Editing a minibinder against a bacterial four helix bundle protein

The target was a four helix bundle protein from bacteria: MTELVPMDGHGTHHMAMAPRRRRNLLHQLDVYRCALQLYQAVRRIVSYFPRGEADLRSQMRRASRSVPFNIGEGVGKRGNARAASYEIALGETKEIIVALDCVEIDKLAPFEEVIAAQDLADRCAAMLTKLIGSVDRGRTP

The starting minibinder was: PPDPEKEAEARRILEEVREALEEHGASFADELIREARREVRRLFLAGEISEETARSILEALRELFEEYAAAAR

Backbone model:
Amino acid sequence: MTELVPMDGHGTHHMAMAPRRRRNLLHQLDVYRCALQLYQAVRRIVSYFPRGEADLRSQMRRASRSVPFNIGEGVGKRGNARAASYEIALGETKEIIVALDCVEIDKLAPFEEVIAAQDLADRCAAMLTKLIGSVDRGRTP
Amino acid sequence: PPDPEKEAEARRILEEVREALEEHGASFADELIREARREVRRLFLAGEISEETARSILEALRELFEEYAAAAR
Repeated sequence: MTELVPMDGHGTHHMAMAPRRRRNLLHQLDVYRCALQLYQAVRRIVSYFPRGEADLRSQMRRASRSVPFNIGEGVGKRGNARAASYEIALGETKEIIVALDCVEIDKLAPFEEVIAAQDLADRCAAMLTKLIGSVDRGRTP
Repeated sequence: PPDPEKEAEARRILEEVREALEEHGASFADELIREARREVRRLFLAGEISEETARSILEALRELFEEYAAAAR
């Protein structure tokens, strides 16, 4: 049915609700938002790296862009193709997790920022794992 | 600032992981260690344990993971 727009005053008279499909828009997905936060965190982290770490910086920049890109690709697909895109995003997220361990060990960036990025990466990986599992059961984004 | 009780709690997390892996083996190592790392990170980000404590425990958890991953090979 048609959405109702709230009248002036108290919102209890009418409710304006976004359609359910709009809640699944790419920018509203928790995993996509987490992936963008991870991307931003990685971009800051690699900016601290000395010249000797150019290879690690390049690897992490590539991986961090790949995660939200593959999530975006997956939401436009169905079934196995969707799962495959999410699995690529998960693999790239795990690559970032390994890289962040190296950053932590070698003290290449401020510890608090590295820990926060590790937390984001763990959350992103967990969400992707759940999404892949739900696609395998044949339903959902 | 770091809280001595939270510092001790963080170290107990490491001890509990070691005991669980010794008692039950590698079957749950990945999940157990991942959860422990998450909790230690939470304590640090909340300001409840020092960077030194967080680094020490996370390093020990990485060593445990490598040990059990090699044994599962």

Nothing was measured in a lab, so every structure and outcome here is a computed prediction.

The first variant, L58K/R62N, edited the binder's third helix. Leu58 had only grazed target Glu104, Phe111 and Ile115, while Arg62 had formed a salt bridge with target Glu104 and rested against Ile105. As modeled, the pair appeared to impair binding severely, so the starting design remained the reference, the best design so far and the base for further edits. Lys58 took over the bridge to Glu104 and touched Ile115, but Asn62 made no lasting contact. Uncovering Ile105 or placing a charge beside hydrophobic residues may have been costly.

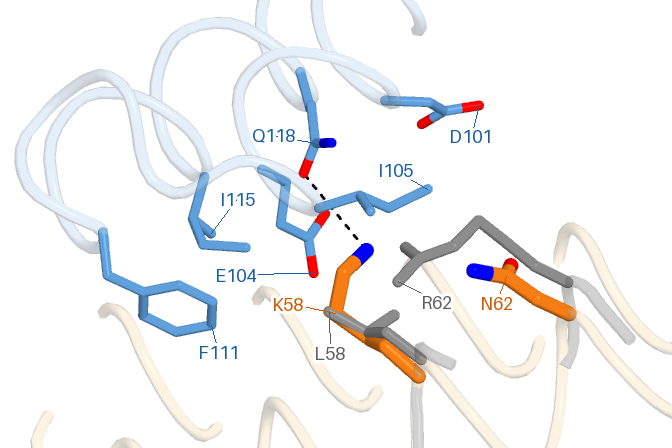
L58K/R62N near target Glu104, Ile105, Phe111 and Ile115, with old side chains in gray, new ones in orange and target residues in blue. Throughout, dashed lines are the polar contacts of just the one model drawn; the discussion ignores those that don't recur across predictions.

A54H/L58F enlarged binder Ala54, which had sat against target Phe111, and the lightly engaged Leu58. Once both were in the sequence, predicted affinity was far lower. The binder could not be placed reliably on the target, possibly because two rings were too bulky for the space beside Phe111.

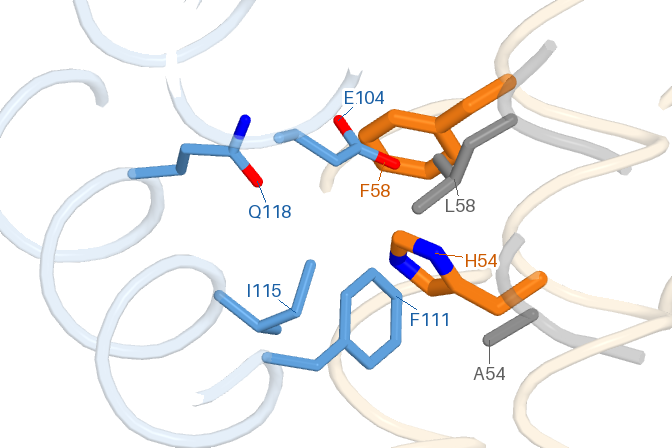
A54H/L58F near target Glu104, Phe111, Ile115 and Gln118.

The binder was next altered by A46R/R62F. Ala46, on the second helix, had no regular target partner, and Arg62 had engaged target Glu104 and Ile105. The predicted grip tightened, and this variant became the reference. Arg46 stayed out of contact, while Phe62 lay against target Asp101 and Ile105. Binder Arg37 now bridged to Glu104, Leu45 reached target Asp119, and Arg55 stopped leaning on target Lys107. A hydrophobic ring over Ile105, with Arg37 taking care of Glu104, is a plausible explanation, although neither edit was tried alone.

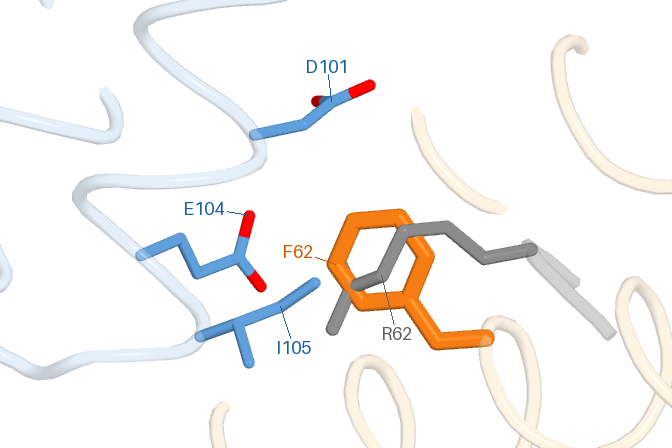
R62F beside target Asp101, Glu104 and Ile105.

R37E/R41A replaced two arginines on the binder's second helix. Arg37 had paired with target Glu104, and Arg41 had stretched across target Ile115 and Gln118 to pair with Asp122. This variant was predicted to bind much less tightly than the reference. No dependable bound arrangement emerged. Removing one positive charge and reversing another probably spoiled the match to this acidic surface.

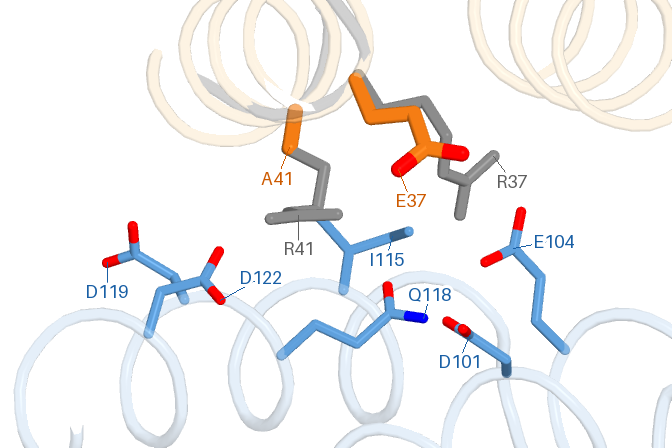
R37E/R41A overlaid on the reference pose, near target Glu104, Ile115, Gln118 and Asp122.

R37I/A54N changed the binder's arginine at target Glu104 and its alanine at target Phe111. Together, the edits pushed predicted binding sharply downward. The binder's position became uncertain, so only chemistry suggests a reason: isoleucine cannot form a salt bridge, and asparagine brings a larger, polar group to a hydrophobic contact.

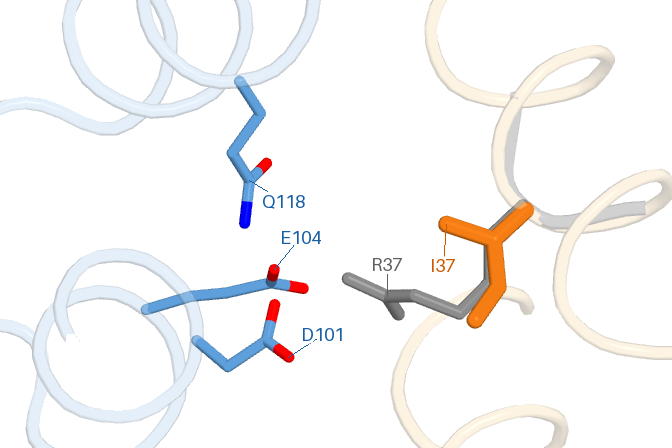
R37I overlaid on the reference pose, near target Asp101, Glu104 and Gln118.

R34K/L45F edited the second helix, where binder Arg34 had no stable target contact and Leu45 had nestled against target Ile115, Ala116 and Asp119. The modeled result was greatly impaired binding. Lys34 found no partner, and Phe45 kept only Ala116. A flat, rigid ring may have followed this surface less well than branched leucine did.

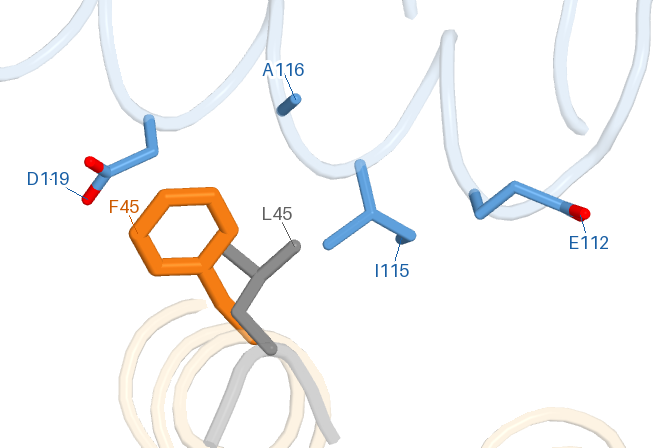
L45F near target Glu112, Ile115, Ala116 and Asp119.

R34E/L45F combined the same replacement of Leu45 with a charge reversal at the unengaged binder Arg34. With these in place, expected affinity was far lower. This time there was no trustworthy complex to inspect. An extra negative charge facing an acidic target could have compounded a poor fit of the ring.

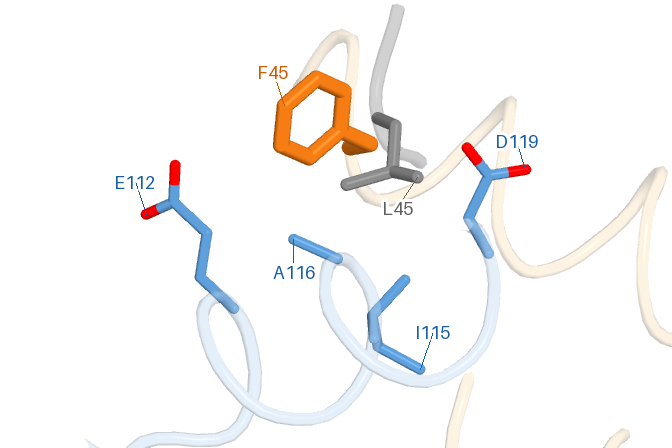
The L45F edit of R34E/L45F, with target Glu112, Ile115, Ala116 and Asp119.

R41H/F62Y altered binder Arg41, which had met target Ile115, Gln118 and Asp122, and Phe62, which had covered target Asp101 and Ile105. The computed grip loosened considerably. His41 still touched Ile115 and Gln118 but made no salt bridge, and Tyr62 had no consistent contact. Histidine is shorter than arginine and mostly neutral, and tyrosine's hydroxyl may have been hard to accommodate, so either edit could have contributed.

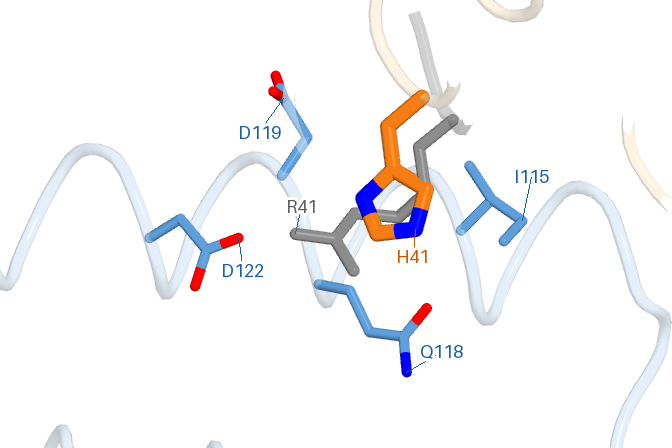
R41H near target Ile115, Gln118, Asp119 and Asp122.

R41E/R55I reversed the binder charge that had paired with target Asp122. It also replaced Arg55 on the third helix, which had lain against target Phe111, close to the like charge of Lys107. The variant was expected to bind far more weakly than the reference, and it had no well-defined placement. Repulsion between Glu41 and Asp122 may have outweighed any relief near Lys107.

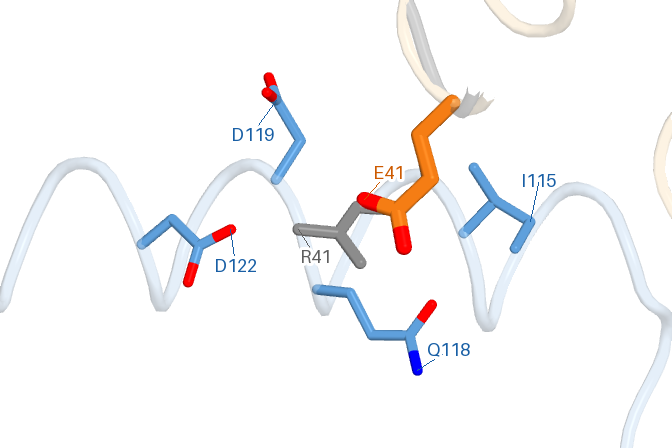
R41E overlaid on the reference pose, near target Ile115, Gln118, Asp119 and Asp122.

L43A/L61F shrank a leucine on the binder's second helix and enlarged one on its third, neither in regular contact with the target. Predicted binding barely moved, and the reference was kept. Ala43 and Phe61 also stayed off the interface, which probably explains the tolerance.

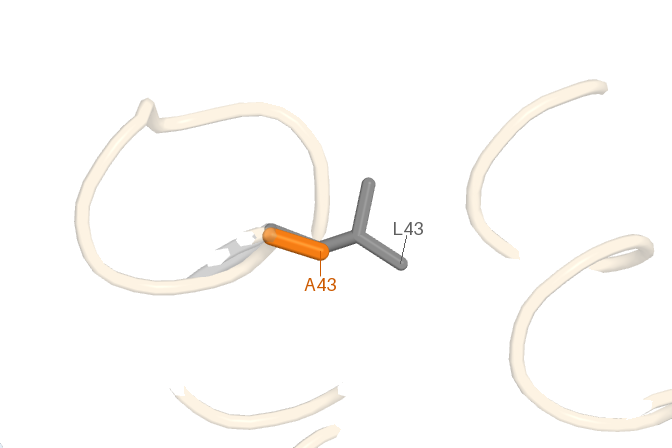
L43A on the binder, with no target residue close enough to draw.

H24L/R34S changed binder His24 on the first helix and Arg34 on the second, both without a lasting target partner. In the model, binding appeared essentially unaffected, and the edits were not carried forward. Neither new residue engaged the target, suggesting that this reference did not depend on a positive charge at position 34.

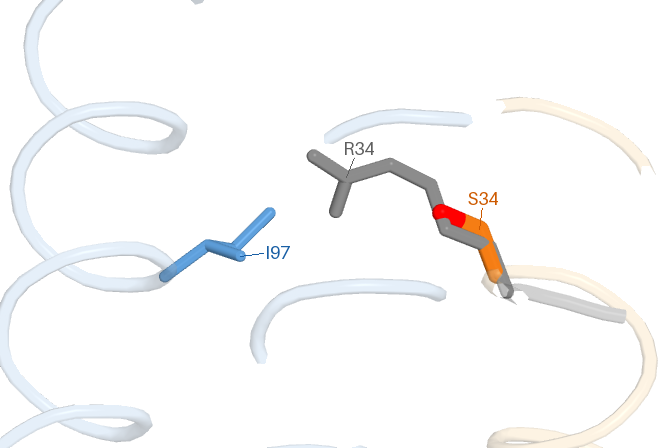
R34S near target Ile97.

R34K/R37W swapped that same free arginine for lysine and put tryptophan where binder Arg37 had bridged to target Glu104. Once these edits were in, computed affinity was much lower. Neither new side chain held on to the target, and binder Phe62 lost touch with target Asp101. Since position 34 had accepted serine, the missing bridge at 37 was the likelier cause.

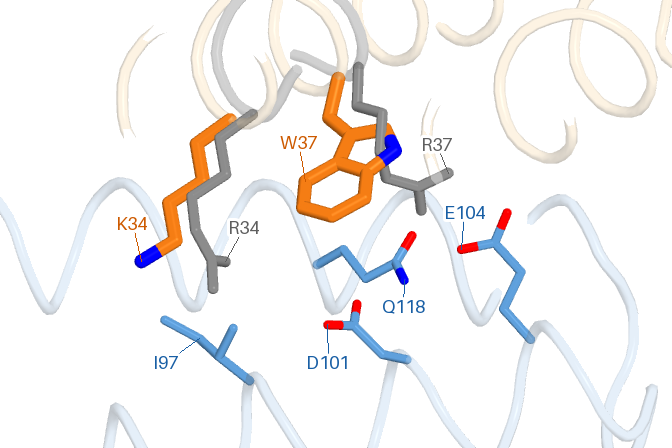
R34K/R37W near target Ile97, Asp101, Glu104 and Gln118.

R38Y/R41G altered two second-helix arginines that had both formed salt bridges with target Asp122, with Arg41 also lying along Ile115 and Gln118. The binder's predicted grip loosened. Tyr38 rested against target Gln118 and Asp122, while Gly41 only brushed Ile115. Both bridges were gone, yet the drop was smaller than in the other variants that replaced Arg41, perhaps because the tyrosine restored some packing.

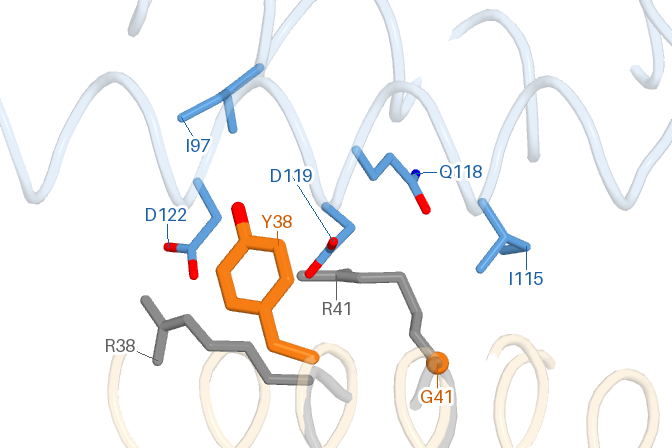
R38Y/R41G near target Ile115, Gln118, Asp119 and Asp122.

L45F/R55H replaced the binder's leucine at target Ile115, Ala116 and Asp119, along with its arginine beside target Phe111 and Lys107. The variant was modeled as binding much less tightly than the reference. Phe45 kept Ile115 and Ala116 but lost Asp119, and His55 still touched Phe111. Binder Phe44 came away from Phe111, and binder Glu51 approached the like charge of target Glu112. The ring at 45 may have disturbed the neighboring packing, and a new bridge from binder Arg34 to target Asp101 evidently did not compensate.

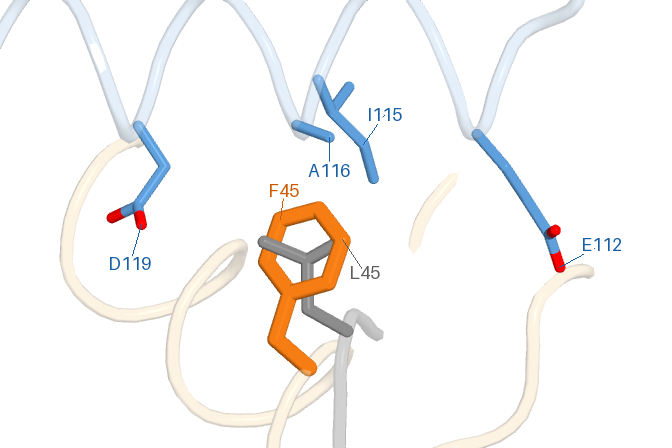
The L45F edit of L45F/R55H, with target Glu112, Ile115, Ala116 and Asp119.

L58W/F62V redistributed bulk along the third helix, where binder Leu58 had touched target Phe111, and Phe62 had touched Asp101 and Ile105. The pair drove expected binding steeply down. Trp58 met target Glu104, Ile115 and Gln118 instead, and Val62 scarcely reached Ile105. Binder Arg37 switched from Glu104 to Asp101, Arg55 picked up Glu104, and Arg41 added target Asp119. These rearranged contacts apparently could not replace the original hydrophobic fit.

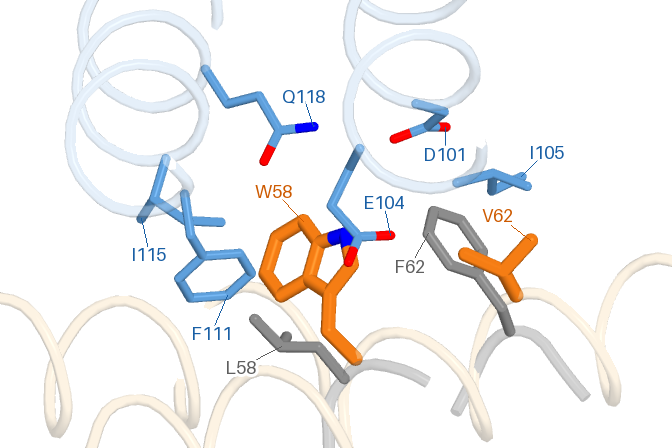
L58W/F62V near target Glu104, Ile105, Phe111, Ile115 and Gln118.

E51K/A54L edited two third-helix residues that had both leaned on target Phe111. Modeled binding was badly impaired. Both new residues kept that contact, and Leu54 added target Ile115. Target Asp101 gained a bridge from binder Arg37 but lost contact with Phe62. The contacts did not clearly explain so large a drop.

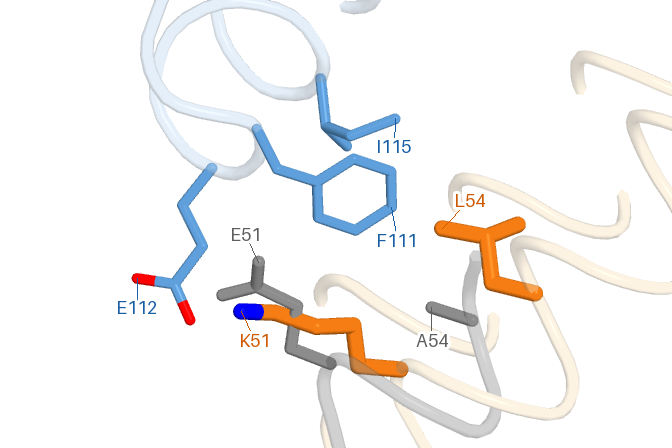
E51K/A54L near target Phe111, Glu112 and Ile115.

E39Q/A71R removed a negative charge from the binder's second helix and added a positive one to its third, at positions with no persistent target contact. With both in the sequence, predicted affinity was higher, and the variant became the reference. Neither Gln39 nor Arg71 engaged the target, but binder Arg34 gained a salt bridge with target Asp101. A less negative binder may have suited the acidic site better, though the two edits could not be separated.

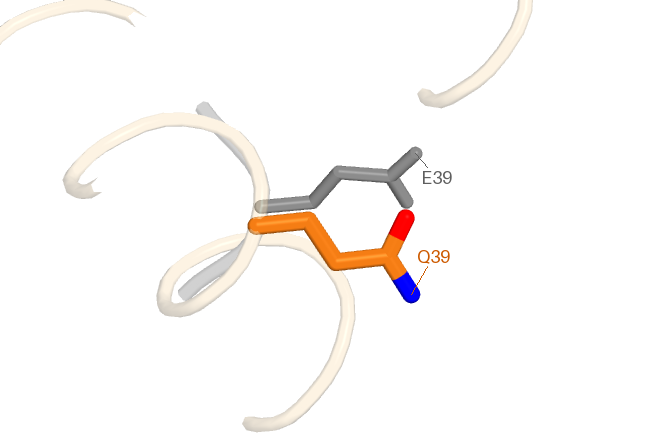
E39Q on the binder, with no target residue near enough to show.

A26P/F28A altered the loop between the binder's first two helices, where neither Ala26 nor Phe28 had engaged the target. The predicted grip stayed about as it was, and the reference stood. Pro26 and Ala28 also remained clear of the interface, probably the reason they mattered little.

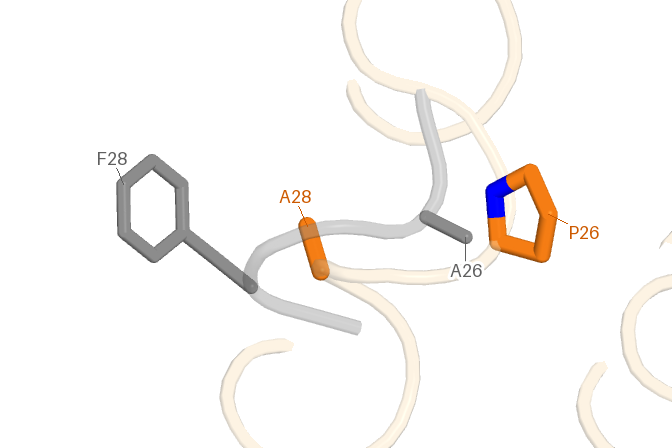
A26P/F28A on the binder, with no target residue close enough to appear.

The best design overall carried A46R/R62F and E39Q/A71R, and was predicted to bind far better than the start, with a confidently modeled interface. Its sequence was: PPDPEKEAEARRILEEVREALEEHGASFADELIREARRQVRRLFLRGEISEETARSILEALFELFEEYAARAR

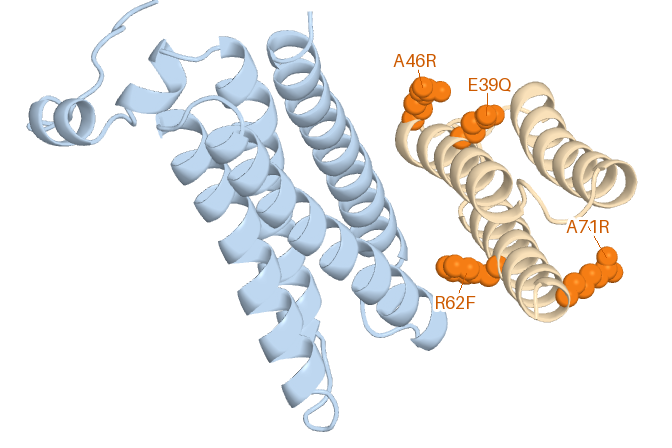
The whole final complex, with the target in pale blue, the binder in pale orange and the side chains that differ from the start as orange spheres.

The predictions favored a binder that met this target's acidic residues with long, positive side chains. In the final design, second-helix Arg34, Arg37, Arg41 and Arg42 paired with target Asp101, Glu104, Asp122 and Asp119, respectively, and Arg38 lay against Asp122. Every variant that replaced Arg37 or Arg41 fared worse, while position 34 was more forgiving in an earlier reference. Binder Glu59 supplied the opposite charge for target Lys107.

They also favored closely sized hydrophobic side chains: binder Phe44 and Leu45 over the target stretch from Phe111 to Ala116, small Ala54 and medium Leu58 against Phe111, and Phe62 over Ile105. Because edits came in pairs, the warnings for single positions are inferences. The predictions argued against acidic or neutral replacements at binder positions 37 and 41, phenylalanine at 45, larger residues at 54, rings or lysine at 58, and asparagine, valine or tyrosine at 62.